# Design review: an antibody Fv against a bacterial pathogenicity locus protein

The starting design was an antibody Fv whose heavy chain (HC) and light chain (LC) sat across helices and loops of a bacterial pathogenicity locus protein, possibly one domain of it.

Target: MFFMKALEKHKTFTQIPTIGPSLAQDLIDLGFIDIHQLKGKDPQKLYDQFCKLKKQKVDRCVLYAFRLVVYFASHKKKDPKKLKWWAFKD

Starting design: VH: EVQLQQSGPELEKPGASVKISCMASGYDFDIYPMNWVKQSNGKSLEWIGNIFSFHDNIRYNQKFKDKATLTVDKSSSTAYMQLKSLTSEDSAVYYCARDLGPNIEDNVMEYWGQGTSVTVSS VL: DIVMTQSPATLSVTPGDRVSLSCRASQSVRSFLHWYQQKSHESPRLLIKYASQSGIPSRFSGSGSGSDFTLSINSVEPEDVGVYYCQNGYSLVTTFGSGTKLEIK

In silico complex, binder last:
Amino acid sequence: MFFMKALEKHKTFTQIPTIGPSLAQDLIDLGFIDIHQLKGKDPQKLYDQFCKLKKQKVDRCVLYAFRLVVYFASHKKKDPKKLKWWAFKD
Amino acid sequence: EVQLQQSGPELEKPGASVKISCMASGYDFDIYPMNWVKQSNGKSLEWIGNIFSFHDNIRYNQKFKDKATLTVDKSSSTAYMQLKSLTSEDSAVYYCARDLGPNIEDNVMEYWGQGTSVTVSS
Amino acid sequence: DIVMTQSPATLSVTPGDRVSLSCRASQSVRSFLHWYQQKSHESPRLLIKYASQSGIPSRFSGSGSGSDFTLSINSVEPEDVGVYYCQNGYSLVTTFGSGTKLEIK
Repeated sequence: MFFMKALEKHKTFTQIPTIGPSLAQDLIDLGFIDIHQLKGKDPQKLYDQFCKLKKQKVDRCVLYAFRLVVYFASHKKKDPKKLKWWAFKD
Repeated sequence: EVQLQQSGPELEKPGASVKISCMASGYDFDIYPMNWVKQSNGKSLEWIGNIFSFHDNIRYNQKFKDKATLTVDKSSSTAYMQLKSLTSEDSAVYYCARDLGPNIEDNVMEYWGQGTSVTVSS
Repeated sequence: DIVMTQSPATLSVTPGDRVSLSCRASQSVRSFLHWYQQKSHESPRLLIKYASQSGIPSRFSGSGSGSDFTLSINSVEPEDVGVYYCQNGYSLVTTFGSGTKLEIK
């Protein structure tokens, strides 16, 4: 695979509206390379693991983005109103 | 169209405080973080921090944690930065800048205010 | 903090020249490197994002990844006079290079 592999890995995640390259890299840093691996995952556990990896509490909106990504991976038919991270606010 | 309109120039004495405003228009203020950047001597750029009005989350560059206070007024779509205990080292141009958004954690400053000059004299 | 080193500090050119501006990071910033242009008496303007996404106008292009990055202008125009900054967008504390001033001979 080519030098551009990191950017191509982002595309599986950035296809989701409001999910950008930085959030995509967060998922890669957690060990995910494909959106389908997130099916059935617990967004709170992903967030806790990411905060531990960063050794600090990360913005809670990252948890909302993880909820969106897990939703996207877990549903064949997607509600357009949910394709934004702020739709997953507590 | 997106616009960031900053308050006018400030001239202050050492030890005083100043509060700079950045009024945003043309987008949903709540879902884009607002950054603040200091430009010293017309060249050096330093990130001060950002504020995310969605839930008032604030991040500071550790260098500025005890110097700057970031706030927002959601009803007027306005971000504020207060600088306290002014010294000559605080003399600079200060910019507000909106993230590329609405992506989380992307520190790409797509839109910039016109800048606010702060001069601290003796 | 990740230190961003830009070179040269000043670049004097003739219109039509092809030029390259260097930005080096003290640690890898992967592809999270952004370029800004600041003309005299203006605010900075986003020029290139994510190292290589082409700017407007198209004569500006970016390349590199990791810790070594280049901004290229394939035919400099008089309106390109200004200071160019690179930005580390990877770490939680974002940092800027000291800038390269582009001027016309």

Numbering is sequential along each chain, and binder residues are marked HC or LC. The HC loops covered a hydrophobic target patch of Cys61, Val62, Trp85 and Trp86, while the LC lay along the target helix from Pro21 to Asp29.

All structures and binding changes here were computed, not measured. Each variant was built on the best design so far, called the template.

## 1. HC 31, 52 and 54

For the variant with HC Ile31 to Phe, HC Phe52 to Leu and HC Phe54 to Leu, predicted affinity fell sharply. The original residues together covered target Cys61, Tyr64, Trp85, Trp86 and Lys89. Removing two rings may have left this patch poorly covered, but no reliable pose emerged.

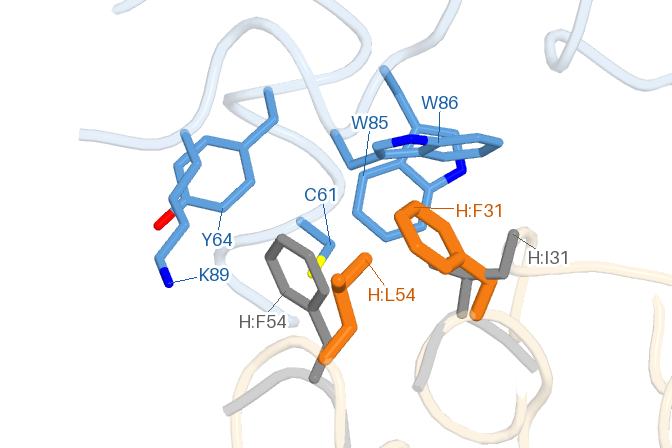
HC Phe54 to Leu and Ile31 to Phe are overlaid on the template pose near target Trp85 and Trp86, with old side chains gray, new ones orange and target residues blue. The close-ups each come from a single predicted structure, whose polar contacts are dashed; some don't hold up in repeat predictions, and the text doesn't count them.

## 2. HC 103 and 104

Versus the template, HC Asn103 to Tyr with HC Ile104 to Tyr was predicted to bind far worse. HC Asn103 had touched target Gly20, and HC Ile104 had nestled among target Cys61, Val62 and Trp85. The variant's placement was uncertain, though tyrosine may be too bulky for that hydrophobic site.

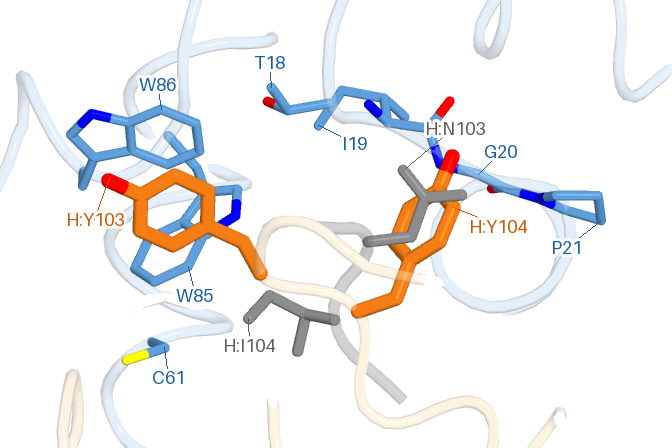
HC Ile104 to Tyr and Asn103 to Tyr are overlaid on the template pose near target Gly20, Cys61 and Trp85.

## 3. HC 106 and LC 30

Mutating HC Asp106 to Gly and LC Arg30 to Glu left the template the far better predicted binder. No dependable pose resulted. Glycine cannot supply aspartate's side-chain hydrogen bonds to target Ser22, and glutamate would probably repel target Asp29, the arginine's salt-bridge partner.

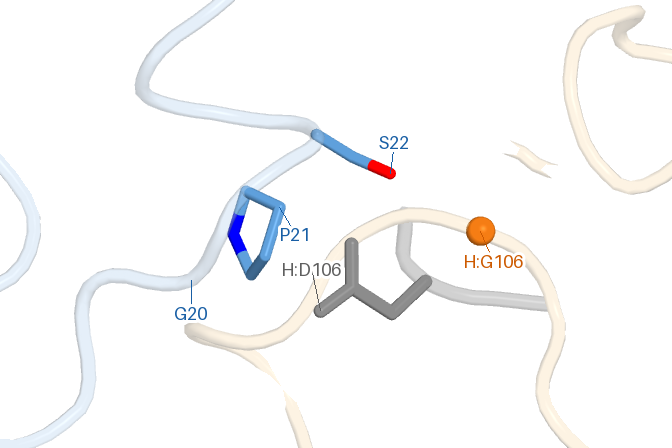
HC Asp106 to Gly is overlaid on the template pose beside target Ser22.

## 4. HC 33 and LC 32

For HC Pro33 to Leu with LC Phe32 to Tyr, computed affinity dropped steeply. HC Pro33 had made no steady contact, while LC Phe32 had rested against target Pro21, Ser22 and Gln25. A hydroxyl may fit poorly there, but the new contacts were unresolved.

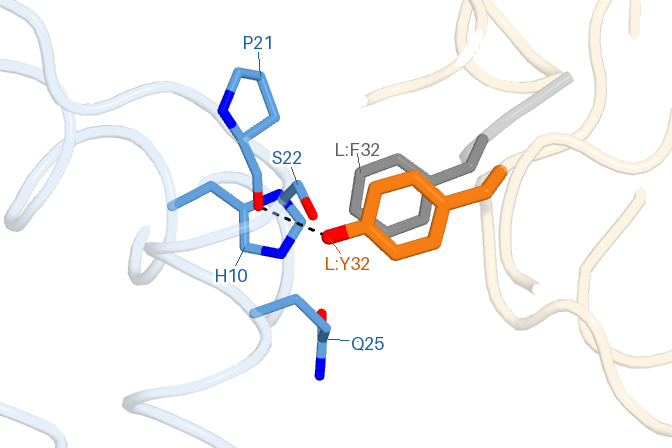
LC Phe32 to Tyr is shown with target Pro21, Ser22 and Gln25.

## 5. HC 52, HC 103 and LC 32

Against the template, HC Phe52 to Leu, HC Asn103 to Ser and LC Phe32 to Tyr gave far worse predicted binding. The replaced residues had met target Cys61 and Trp85, Gly20, and the Pro21 helix, respectively. Without a trustworthy pose the cause stayed open, although LC Tyr32 was again a suspect.

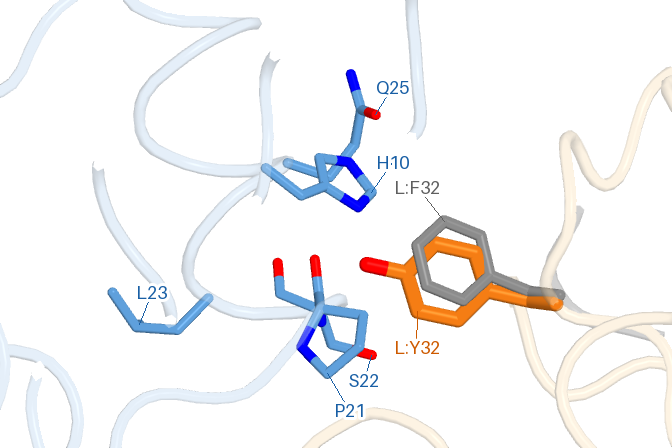
LC Phe32 to Tyr is overlaid on the template pose near target Pro21 and Gln25.

## 6. HC 52, LC 30 and LC 50

After HC Phe52 to Met, LC Arg30 to Asp and LC Tyr50 to Phe, the template remained much the stronger predicted binder. The variant could not be placed reliably. An acid again faced target Asp29, suggesting repulsion, though altered packing at target Cys61, Trp85 or Pro21 could have contributed.

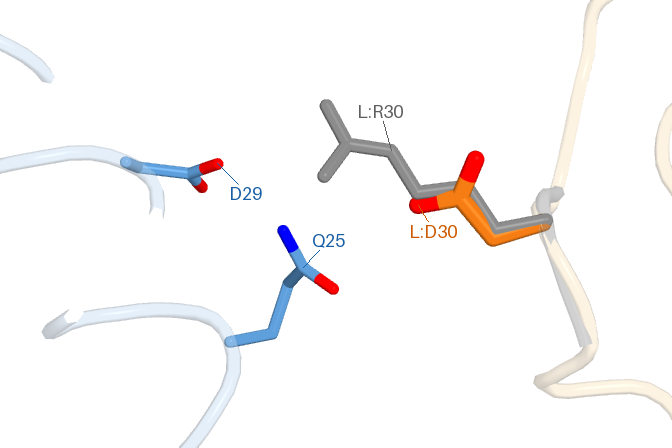
LC Arg30 to Asp is overlaid on the template pose beside target Gln25 and Asp29.

## 7. HC 57, 103 and 107

For HC Asn57 to Ser, HC Asn103 to Tyr and HC Asn107 to Tyr, predicted affinity improved. Where asparagine had reached only target Gly20, HC Tyr103 lay along target Thr18 through Pro21. HC Ser57 kept the hydrogen bond to target Asp59, and HC Tyr107 made no steady contact.

The ring's broader coverage plausibly drove the gain, which would implicate HC Tyr104 in variant 2. All three mutations entered the template.

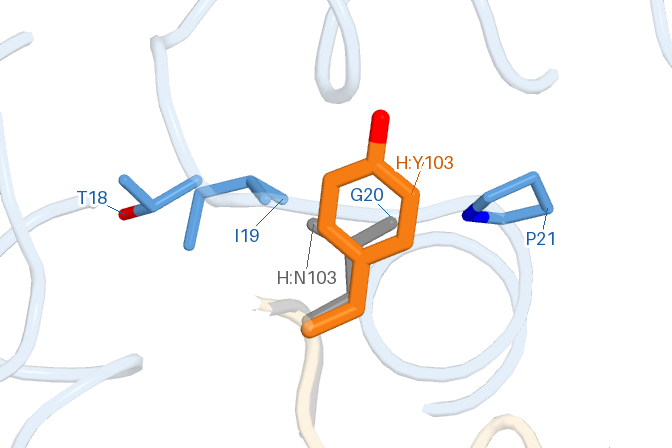
HC Asn103 to Tyr is shown with target Thr18 through Pro21.

## 8. HC 30, HC 33 and LC 53

Versus the template, HC Asp30 to Thr, HC Pro33 to Tyr and LC Gln53 to Glu were together predicted to bind better. HC Tyr33 gained a hydrogen bond to target Asp59, a possible source of the improvement, and LC Ser31 gained one to the backbone of target Ala6. HC 30 still had no steady contact, and LC 53 still only grazed target Leu7. This variant became the template.

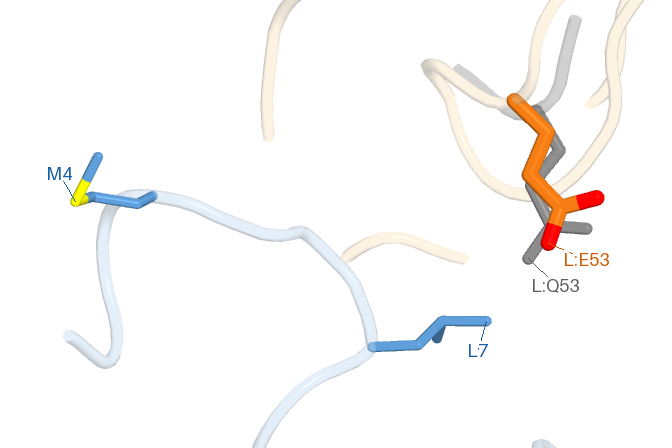
LC Gln53 to Glu is shown with target Met4 and Leu7.

## 9. HC 31, HC 54 and LC 32

Introducing HC Ile31 to Val, HC Phe54 to Tyr and LC Phe32 to Tyr left the template far ahead in predicted binding. HC Val31 still touched target Trp86, but HC Tyr54 lost contacts including target Tyr64 and Trp85. LC Tyr32 gained hydrogen bonds to target Ser22 and Asp26 while leaving Pro21. The polar gains apparently did not repay the lost hydrophobic packing.

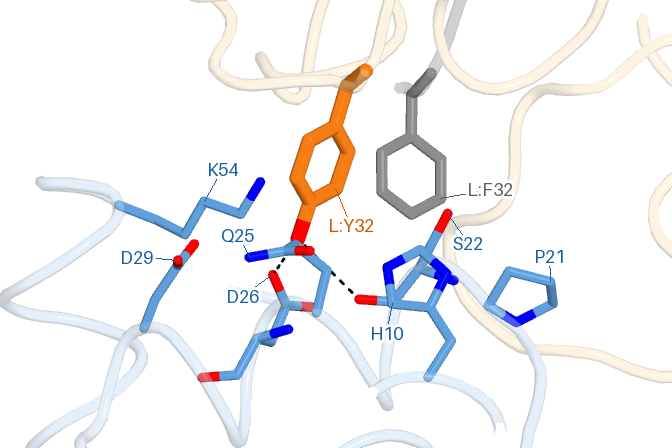
LC Phe32 to Tyr is shown with target Pro21, Ser22, Gln25 and Asp26.

## 10. HC 103 and LC 30

For HC Tyr103 to Phe with LC Arg30 to Gln, modelled affinity declined sharply. The mutations removed a hydroxyl beside the target's Thr18 loop and the charge paired with target Asp29. Either could have mattered, and no credible pose distinguished them.

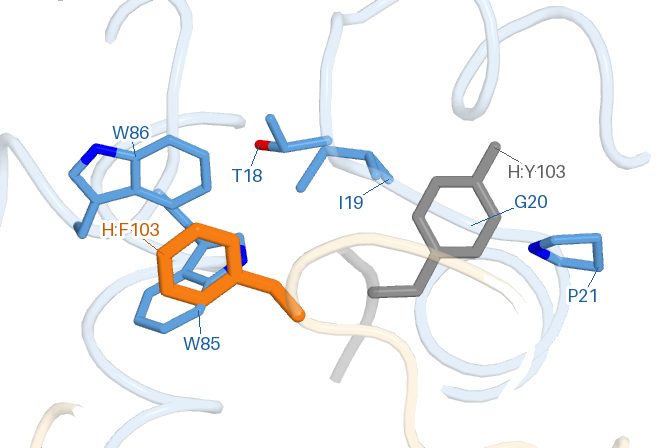
HC Tyr103 to Phe is overlaid on the template pose near target Thr18 through Pro21.

## 11. HC 52, LC 32 and LC 90

Compared with the template, HC Phe52 to Tyr, LC Phe32 to Leu and LC Tyr90 to His gave much weaker predicted binding. LC Tyr90 had touched target Gln25 and hydrogen-bonded to Asp29. Shrinking both LC rings may have loosened the hold on that helix, but the pose was too uncertain to tell.

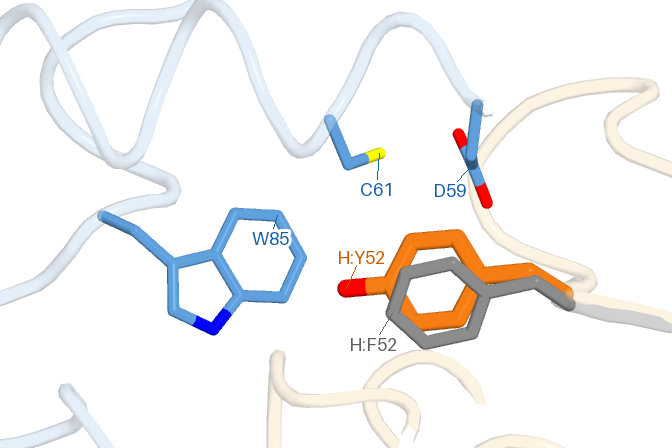
HC Phe52 to Tyr is overlaid on the template pose near target Asp59, Cys61 and Trp85.

## 12. HC 102, LC 31 and LC 90

With HC Pro102 to Met, LC Ser31 to Glu and LC Tyr90 to Trp, the variant fell far behind the template in predicted binding. The original residues had hydrogen-bonded to target Trp85, Ala6 and Asp29, respectively. Losing proline may also have relaxed the HC loop, although no firm pose was available to check.

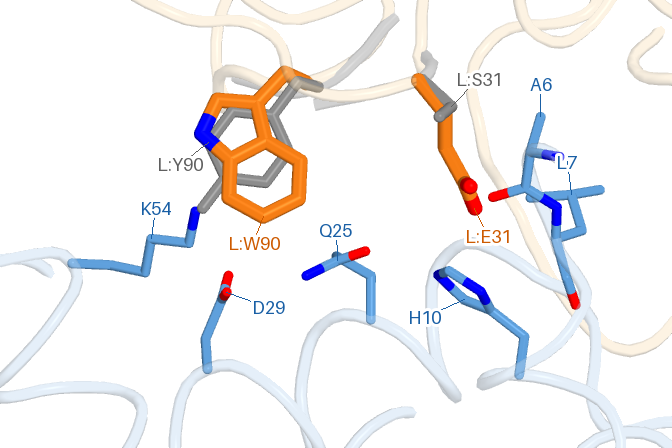
LC Tyr90 to Trp and Ser31 to Glu are overlaid on the template pose near target Ala6, Gln25 and Asp29.

## 13. HC 52 and 105

For HC Phe52 to Leu with HC Glu105 to Tyr, predicted affinity rose. HC Tyr105 kept glutamate's hydrogen bond to the backbone of target Asp59, shed the like charge and leaned against target Val62. The pose shifted, HC 52 exchanged target Cys61 for Trp86 while keeping Trp85, and HC Arg59 formed a salt bridge with target Asp59.

Relieved repulsion may have outweighed the contacts lost by HC Tyr33 and HC Phe54. Both mutations were carried forward, so HC Leu52, also present in variants 1 and 5, was acceptable in this setting.

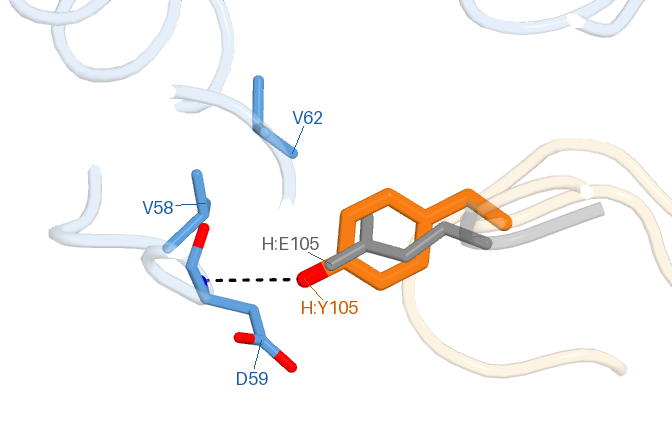
HC Glu105 to Tyr is shown with target Val58, Asp59 and Val62.

## 14. HC 57 and 105

Versus the template, HC Ser57 to Arg with HC Tyr105 to Thr was expected to bind far worse. HC Arg57 touched target Asp59 without forming a salt bridge, and HC Arg59 lost its own as the pose moved. HC Thr105 kept the backbone bond to target Ser22 but lost Asp59 and Val62, probably for lack of reach.

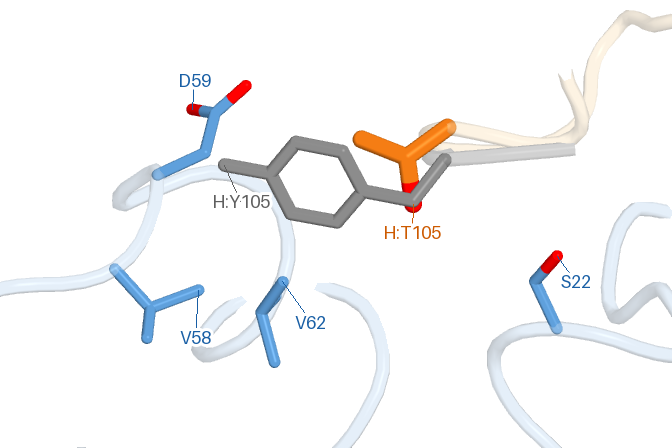
HC Tyr105 to Thr is shown with target Ser22, Asp59 and Val62.

## 15. HC 103, LC 32 and LC 50

Changing HC Tyr103 to Phe, LC Phe32 to Trp and LC Tyr50 to Ala left the template the far better predicted binder. In a shifted pose, HC Phe103 left the target's Thr18 loop for the hydrophobic site around Val62. LC Trp32 lost target His10 and Ser22, and LC Ala50 lost target Leu7 and Pro21. The new HC packing apparently could not compensate.

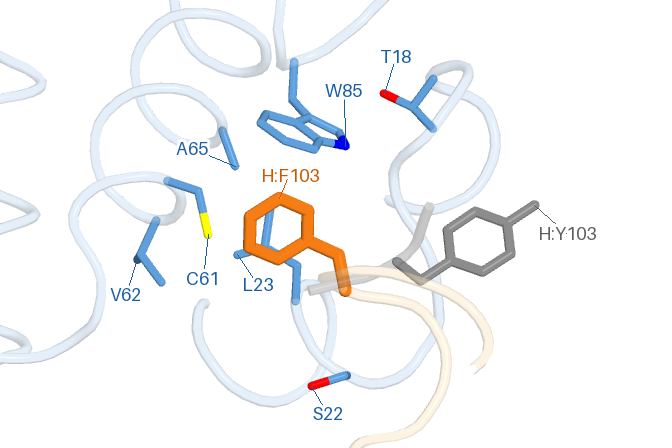
HC Tyr103 to Phe is shown with target Thr18, Leu23, Val62 and Trp85.

## 16. HC 102, 104 and 106

For HC Pro102 to Thr, HC Ile104 to Tyr and HC Asp106 to His, computed affinity fell steeply. The pose changed, HC Thr102 lost the backbone bond to target Trp85, and HC His106 only brushed target Ser22. HC Tyr104 made no steady contact, again suggesting that the isoleucine's site does not suit tyrosine.

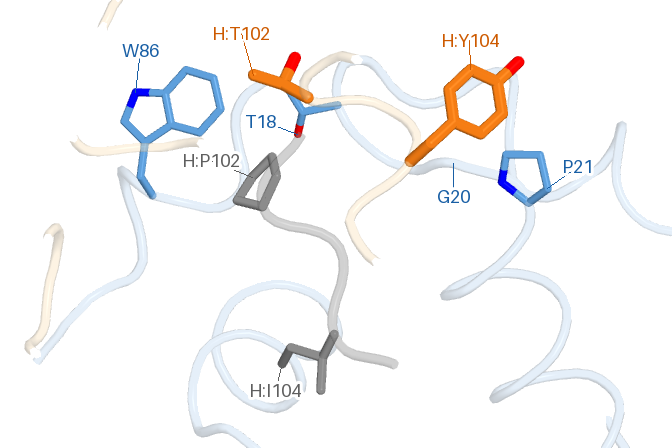
HC Ile104 to Tyr and Pro102 to Thr are shown near target Thr18 and Trp86, with the template overlaid on the new pose.

## 17. HC 57, HC 103 and LC 53

Relative to the template, HC Ser57 to Leu, HC Tyr103 to Arg and LC Glu53 to Asp gave far worse predicted binding. Only HC Tyr103 had made substantial contact, along target Thr18 to Gly20. Losing its ring was the likeliest cause, though the variant's pose remained undetermined.

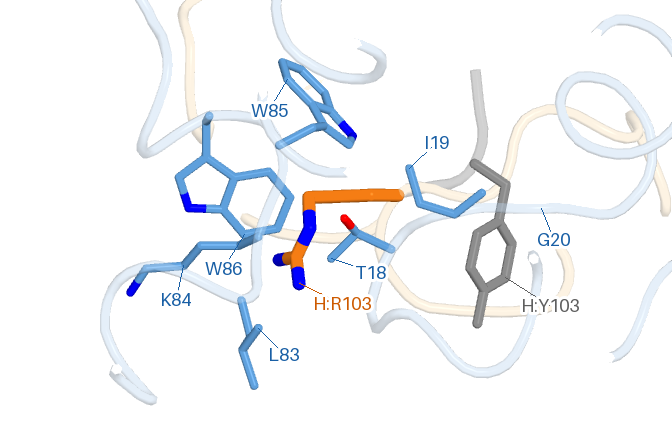
HC Tyr103 to Arg is overlaid on the template pose near target Thr18, Gly20 and Trp85.

## 18. HC 103, HC 106 and LC 50

After HC Tyr103 to Asn, HC Asp106 to Leu and LC Tyr50 to Leu, the template was still the better predicted binder. As the pose shifted, HC Asn103 moved toward target Leu23, Cys61 and Ala65. HC Leu106 held target Ser22 only through its own backbone, and LC Leu50 kept target Pro21 but lost Leu7. Losing the HC Arg59 salt bridge may also have hurt.

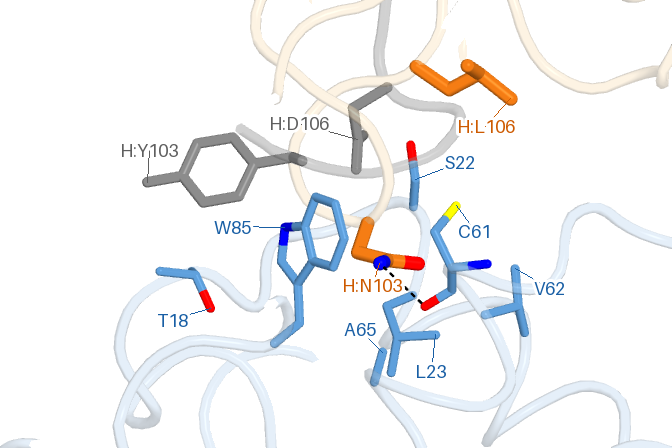
HC Tyr103 to Asn and Asp106 to Leu are shown with target Ser22, Leu23, Cys61 and Ala65.

## The resulting design

Variant 13 was best overall and was predicted to bind far better than the start, with a confidently modelled interface. It carried the mutations of variants 7, 8 and 13.

Final design: VH: EVQLQQSGPELEKPGASVKISCMASGYDFTIYYMNWVKQSNGKSLEWIGNILSFHDSIRYNQKFKDKATLTVDKSSSTAYMQLKSLTSEDSAVYYCARDLGPYIYDYVMEYWGQGTSVTVSS VL: DIVMTQSPATLSVTPGDRVSLSCRASQSVRSFLHWYQQKSHESPRLLIKYASESGIPSRFSGSGSGSDFTLSINSVEPEDVGVYYCQNGYSLVTTFGSGTKLEIK

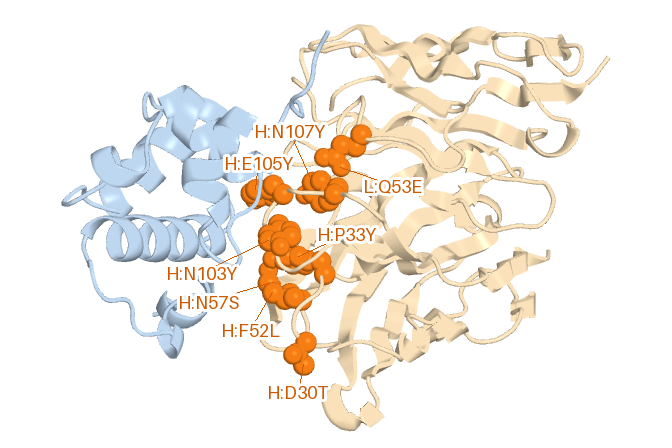
The final complex is shown with the target pale blue, the binder pale orange and mutated side chains as orange spheres.

## What this target wants

Because mutations always came in groups, individual preferences are inferences. The predictions favored a core of HC Pro102 against target Trp85 and Trp86, HC Tyr103 along target Thr18 to Gly20, and compact, hydrophobic HC Ile104 among target Cys61, Val62 and Trp85. They also favored a large neutral residue at HC 105 and a positive one at HC 59 near target Asp59, a hydrogen-bond acceptor at HC 106 for target Ser22, and nonpolar HC 52 and 54 beside the tryptophans.

Along the target helix, they favored positive LC Arg30 opposite Asp29, phenylalanine at LC 32, and tyrosines at LC 50 and 90. They disfavored acids facing target Asp29 or Asp59, tyrosine at HC 104 or LC 32, and trading established hydrophobic packing for extra hydrogen bonds.